Researcher: The target is hydroxyquinol 1,2-dioxygenase, with this sequence: MQQTYLASLDNYRKGSIEIIKGQAGHYAMSNVFEVASHAAPYEKVVVGKNLKYVIETLRAEGVSPWFSASHDEFAVAIDGEIDVHFIKPSDGPLVGEETEGSVILEGEPSGQKMGFVRLRRGHQALLPAGAAYRFEARKTGVLLVQTIAGAASVEKWAQICIQ

The starting minibinder is: SKKKRQFLVYVVNTEKIENGYRATFMIVDLDRKETYVREADIDGSIKNGTLTFDVDGVDVPVDDVVIDDDGEITVDPEVTVDDNN

Folding the sequences together gives this model.
């Protein structure tokens, strides 16, 4: 392994994908910071999978779309400083009860603004079922989100097979 | 130097085995911004155990390993270790 002696650059070590049990429904990626660095801002890239249960990595940069899920999700900041903004919807459910994973909302939903939680390295927040949430990076960083895989989840585990 | 290293540890996957569970862990090195994947077999009778993983020559102890009534494995995700040992 080659070391950089002169700079603290965000040059992440390239990770790998481990397929668990030899099954594509069970995998983990070994460097989630590197994965996030190559993704679009707030793209929810699956870095751990146990069937429908996933851990997603997100590069937090700028302001995200609004998201919502019909179930609880958990976010943790592993780099940077990220505000999570919440709205309690006023016009009924934003996401159907049977919809798995978060949904990207078309815009800011109508409802009561409920403030924000500031996440620093190692801090976590509950993303409650039915709430709308949006990330704002005060300092560019990386989030992990524990959730159920859904339409917003991106799987990049087979880089060789990506066409 | 006498620095503390901070890690976060998450259970990514579990597999039921004869006498417990085989769990796959994601270990996040918050200081070096690297992650690692490690595996351990957990006895089904564990009440409040500790696992220790070798991460680049650093022993990372994972505390409060518990199997709940639904078979889910939980751990204390926050780990702080001395970097000078």
């Amino acid at each position: 392994m080659q070391q950089t002696y002169l700079a603290s650059l965000d040059n992440y070590r390239k990770g790998s994908i481990e397929i668990i049990k030899g099954q594509a429904g069970h995998y983990a990626m070994s460097n989630v910071f590197e994965v996030a660095s190559h993704a679009a801002p707030y793209e929810k890239v699956v870095v751990g999978k146990n069937l429908k249960y996933v851990i997603e990595t997100l590069r937090a940069e700028g302001v995200s779309p609004w998201f919502s899920a019909s179930h609880d999700e958990f976010a943790v900041a592993i780099d940077g400083e990220i505000d999570v903004h919440f709205i309690k919807p006023s016009d009924g459910p934003l996401v159907g009860e049977e919809t798995e994973g978060s949904v990207i909302l078309e815009g800011e939903p109508s409802g009561q603004k409920m403030g924000f939680v500031r996440l620093r390295r190692g801090h976590q927040a509950l993303l409650p079922a039915g709430a709308a949430y949006r990330f704002e990076a005060r300092k560019t960083g990386v989030l992990l989100v524990q959730t159920i895989a859904g339409a917003a989840s991106v799987e990049k585990w087979a880089q060789i097979c990506i066409q | 130097s006498k620095k503390k290293r901070q890690f976060l540890v998450y259970v990514v996957n579990t597999e039921k085995i004869e006498n417990g569970y085989r769990a796959t862990f994601m270990i996040v090195d918050l200081d070096r911004k690297e992650t690692y994947v490690r595996e351990a077999d957990i006895d089904g009778s564990i009440k409040n155990g500790t696992l220790t993983f070798d991460v680049d020559g650093v022993d990372v102890p994972v505390d409060d390993v518990v199997i709940d009534d639904d078979g889910e494995i939980t751990v204390d995700p926050e780990v702080t270790v001395d970097d000078n040992n």

Modeller: All structures and binding outcomes here are computed predictions, not measurements.

Researcher: Does the binder mutation Tyr10Phe loosen its hold on the target?

Modeller: No, the predicted hold becomes firmer. Tyr10, on the binder's first strand, rests against target Leu144 and Gln146. Phenylalanine keeps both and adds Ile55 and Val76, so a ring without the hydroxyl probably suits this mostly nonpolar patch better. This variant becomes the template, the design that further mutations build on.

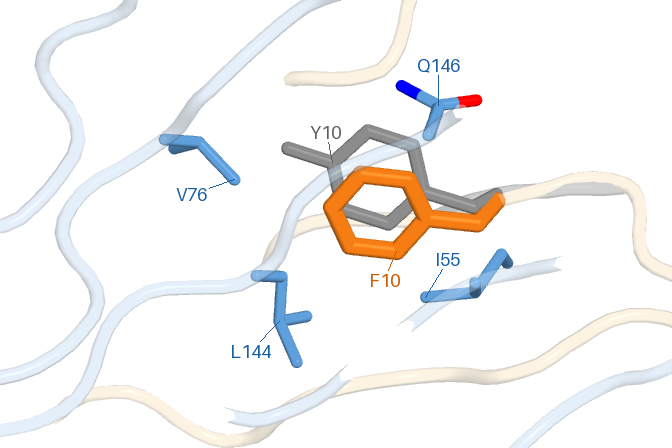
Tyr10Phe, with the old side chain in gray, the new in orange, and target Ile55, Val76, Leu144 and Gln146 in blue. These views use one predicted model apiece and draw its polar contacts as dashes; the text goes by what most predictions agree on, which may be fewer bonds.

Researcher: Is the Leu8Glu variant a poorer binder than the template?

Modeller: Yes, it is predicted to be far poorer. Leu8 grazes target Val76, Ile78 and Gly122. Glutamate settles against Val76, while binder Asn13 loses contacts with target His26, Lys49 and Asn50. Placing a charge beside nonpolar side chains is probably costly.

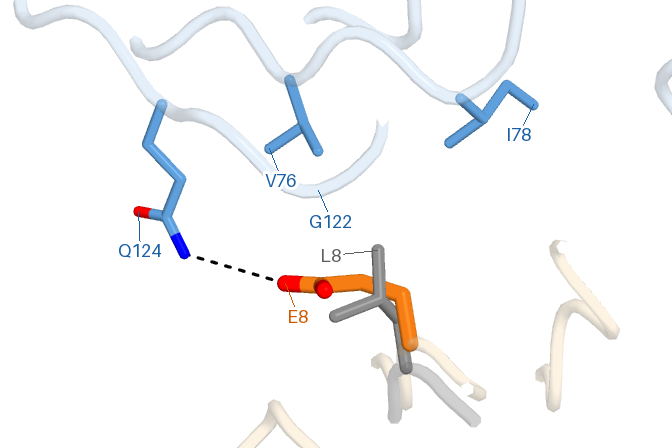
Leu8Glu beside target Val76, Ile78, Gly122 and Gln124.

Researcher: Would Asp29Ala strengthen the grip?

Modeller: No, the modelled grip weakens greatly. Asp29, on the binder's second strand, only brushes target Phe33, yet the alanine variant cannot be placed reliably on the target. The contacts don't explain this loss.

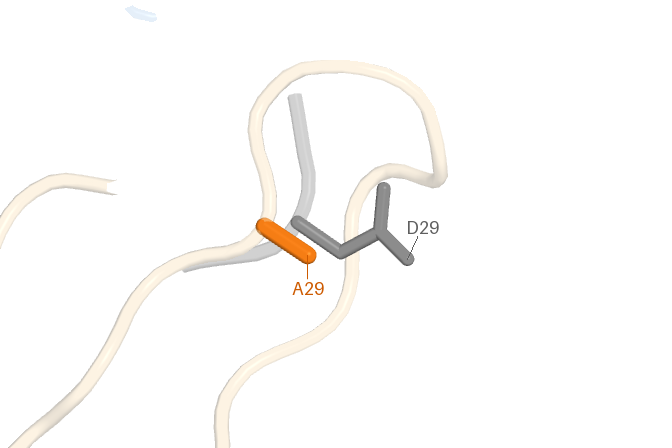
Asp29Ala, with no target residue near enough to draw.

Researcher: What is your verdict on Val37Asn: a help, a hindrance or neither?

Modeller: Neither, really, in the prediction. On the binder's third strand, valine touches target Ala28 and Ser30, whereas asparagine meets Ile20. Binder Phe10 loses target Ile55, but binder Glu39 also escapes the like charge of target Glu18. These changes may cancel out, and the template keeps valine.

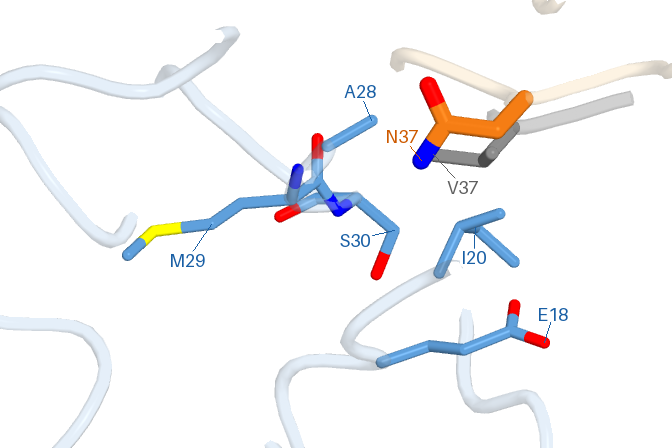
Val37Asn among target Glu18, Ile20, Ala28 and Ser30.

Researcher: Would you expect Asp31Gln with Thr35Gln to bind less well than the template?

Modeller: Yes, much weaker binding is expected. In the template, Asp31 forms a salt bridge with target Arg121, and Thr35 sits against target Ser30 and Val32, hydrogen-bonding to the latter's backbone. The variant has no dependable bound arrangement, and this step alone cannot apportion the blame.

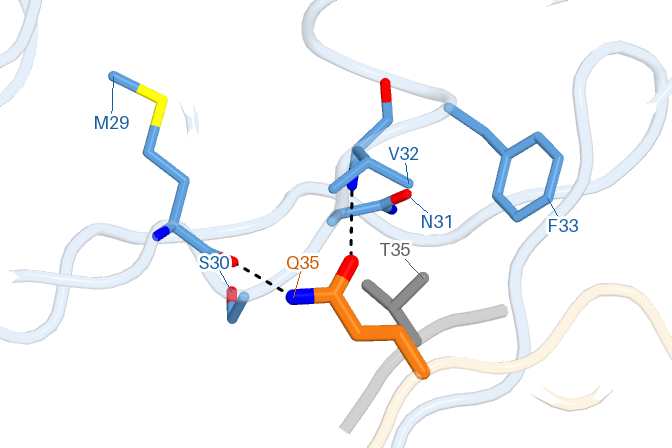
Thr35Gln alongside target Ser30, Asn31 and Val32.

Researcher: What's the binding outcome of Asp31Phe with Lys33Ser?

Modeller: A large predicted reduction. Phe31 touches target Leu6 and Arg121 and makes backbone hydrogen bonds, but gives up the salt bridge to Arg121. Ser33 keeps target Phe33 while losing lysine's contact with Tyr12 and salt bridge to Asp79. The binder also shifts, and its Gln6 releases target Arg121. Losing the charge pairs may outweigh the new contacts.

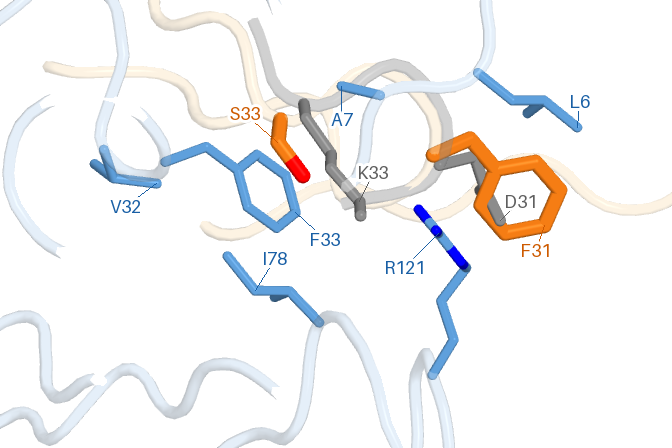
Asp31Phe and Lys33Ser near target Leu6, Ala7, Phe33 and Arg121, with the old binder laid onto the new pose.

Researcher: Does Phe10Trp with Lys33Ser reduce the hold?

Modeller: Yes, the computed hold drops sharply. The variant finds no convincing placement. Tryptophan may be too bulky for Phe10's spot by target Ile55 and Leu144, and serine cannot replace the salt bridge to target Asp79, but either mutation could be responsible.

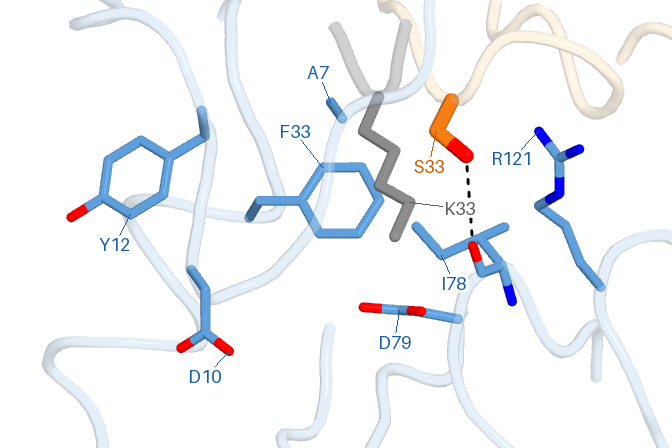
Lys33Ser with target Asp10, Tyr12, Phe33 and Asp79.

Researcher: Is the Glu34Pro variant a poorer binder than the template?

Modeller: Yes, far poorer in the prediction. Glu34 lies against target Arg13; with proline, the binder's position becomes uncertain. Proline lacks a backbone amide hydrogen and may distort the third strand, which also carries binder Lys33 and Thr35.

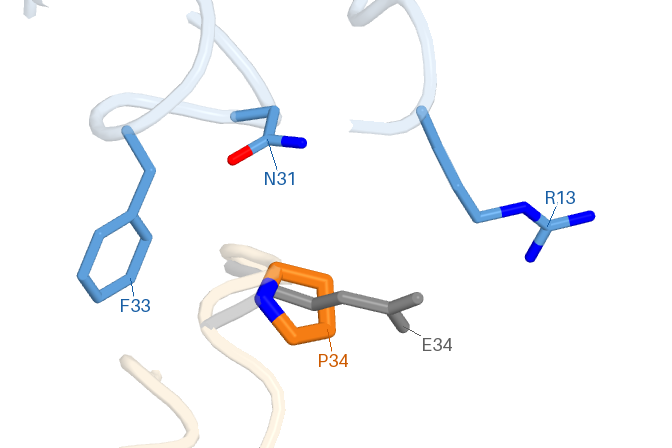
Glu34Pro laid onto the template's pose, near target Arg13, Asn31 and Phe33.

Researcher: Would Leu30Arg strengthen the grip?

Modeller: No, the predicted grip is much weaker. Leu30, in a binder loop, nestles against target Ile78 and Arg121, and its backbone hydrogen-bonds to Arg121. No trustworthy complex emerges with arginine, plausibly because it trades nonpolar contact for a positive charge beside another.

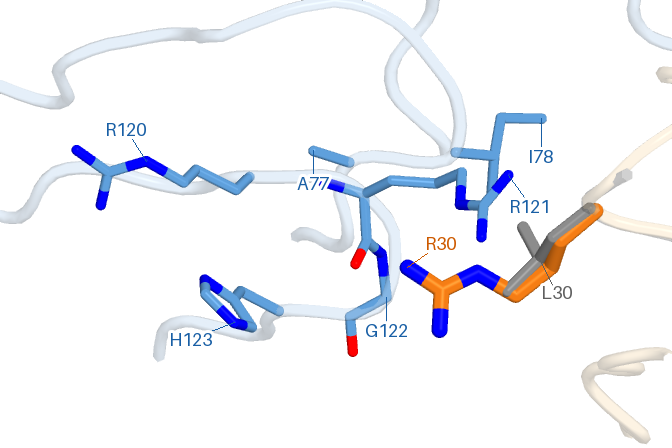
Leu30Arg laid onto the template's pose, near target Ile78, Arg120 and Arg121.

Researcher: Is Val12Glu a help, a hindrance or neither?

Modeller: A hindrance to predicted binding. Val12 touches target Gly48, and glutamate keeps that contact while adding Ala28. Neither offers a countercharge, so the extra contact may not repay the cost of stripping water from the carboxylate.

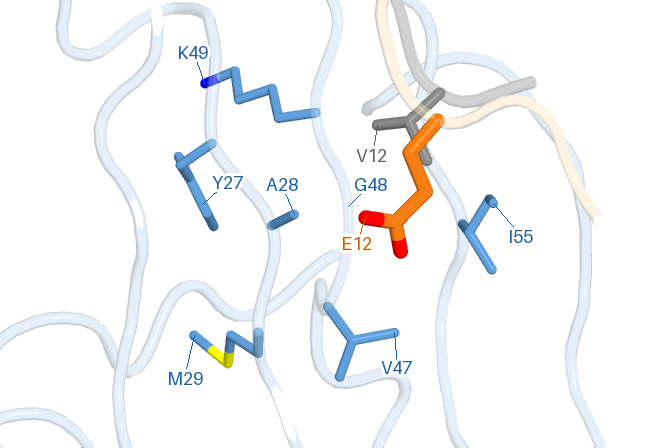
Val12Glu beside target Ala28, Val47, Gly48 and Lys49.

Researcher: Would you anticipate weaker binding from Val12Thr with Leu30Phe?

Modeller: Yes, far weaker binding is anticipated. The bound arrangement is too uncertain to read. Threonine brings a hydroxyl to where valine meets target Gly48, and phenylalanine may crowd leucine's place by target Ile78 and Arg121. Their effects cannot be separated.

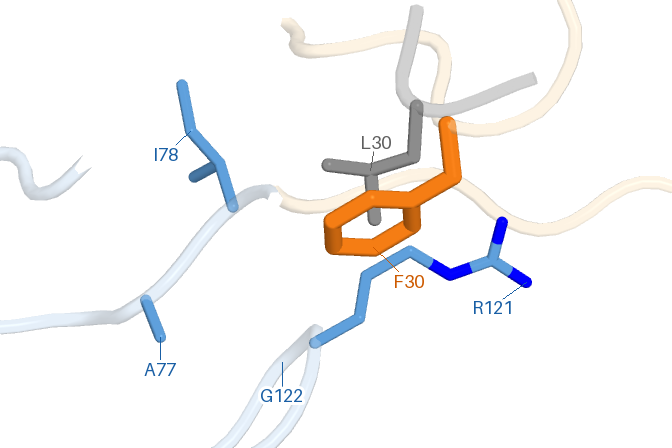
Leu30Phe with target Ala77, Ile78, Arg121 and Gly122.

Researcher: What's the outcome of Thr35Gln alone?

Modeller: A large reduction in modelled binding. Glutamine keeps threonine's contacts with target Ser30 and Val32, including the hydrogen bond, and adds Asn31. Elsewhere, though, binder Asn13 loses target Lys49 and Asn50, and binder Met26 loses target Val47. The longer side chain may disturb how the strands sit, and it does harm even without Asp31Gln.

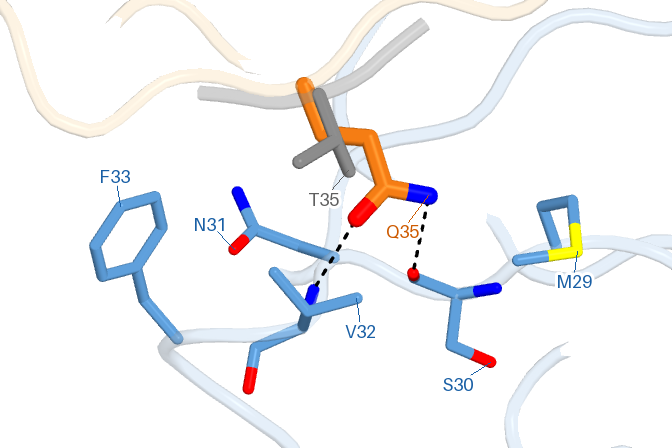
Thr35Gln against the target stretch from Met29 to Phe33.

Researcher: Does Lys33Asp loosen the hold?

Modeller: Yes, the predicted hold is greatly reduced. Lys33 lies along target Tyr12 and Phe33 and pairs with Asp79. The aspartate variant has no reliable placement; its short, negative side chain probably sacrifices the aromatic contacts and repels Asp79. The template still carries only Tyr10Phe.

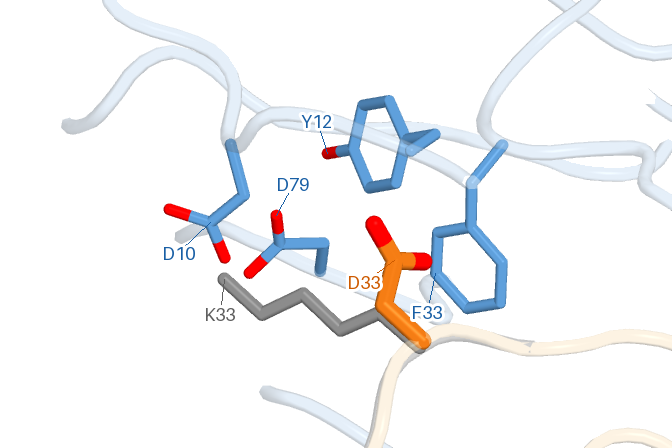
Lys33Asp laid onto the template's pose, near target Asp10, Tyr12, Phe33 and Asp79.

Researcher: Does Val28Ile with Glu78Val make a poorer binder than the template?

Modeller: No, it is predicted to be a better one. Binder position 28 exchanges target Phe33 and Ile78 for Val32. Binder Glu78 only skims target Gly122, whereas valine rests on Gln124. Binder Leu8 now engages target Val76, and binder Val12 leaves target Gly48 for Ile20 and a backbone hydrogen bond to His26, although binder Asn13 loses target Lys49 and Asn50. Added nonpolar surface may help, but neither mutation can be credited alone. Both join the template.

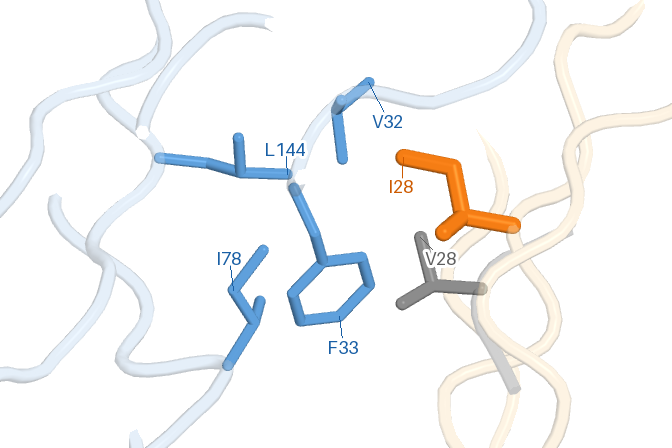
Val28Ile among target Val32, Phe33, Ile78 and Leu144.

Researcher: Would Leu8Tyr strengthen the grip?

Modeller: Yes, it strengthens predicted binding. Leucine touches target Val76; tyrosine also reaches Ile55 and Leu144 and hydrogen-bonds to Gln146. Binder Phe10 gives up target Leu144 and gains Gly48, Lys49 and Tyr53. Unlike glutamate, tyrosine seems to fill the nonpolar patch while offering an uncharged polar tip. The template takes this mutation.

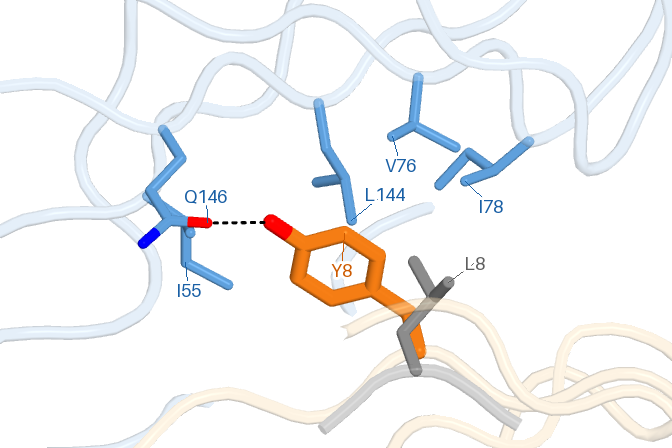
Leu8Tyr with target Ile55, Val76, Leu144 and Gln146.

Researcher: Which design is best overall?

Modeller: The one combining Leu8Tyr, Tyr10Phe, Val28Ile and Glu78Val. It is predicted to bind far better than the start, with a confidently modelled interface: SKKKRQFYVFVVNTEKIENGYRATFMIIDLDRKETYVREADIDGSIKNGTLTFDVDGVDVPVDDVVIDDDGEITVDPVVTVDDNN

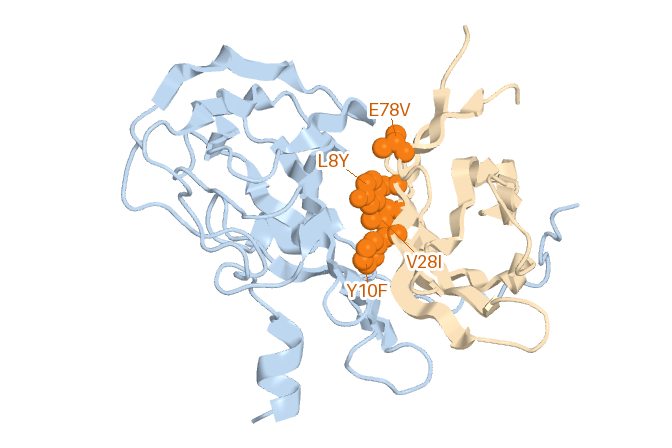
The final complex, with the target pale blue, the binder pale orange and the mutated side chains as orange spheres.

Researcher: What does this target want from a binder?

Modeller: The predictions favor aromatic rings on the binder's first strand: tyrosine at 8 for target Ile55, Val76, Leu144 and Gln146, and phenylalanine at 10 for the surface around Gly48, Tyr53 and Ile55. Binder Ile28 and Val78 are favored as a pair.

They also favor keeping binder Leu30 and Asp31 beside target Arg121, the long Lys33 against target Phe33, and the compact Thr35 along the target backbone near Ser30. In the binder, they argue against negative charge at 8, 12 or 33, arginine at 30, alanine at 29, proline at 34 and glutamine at 35.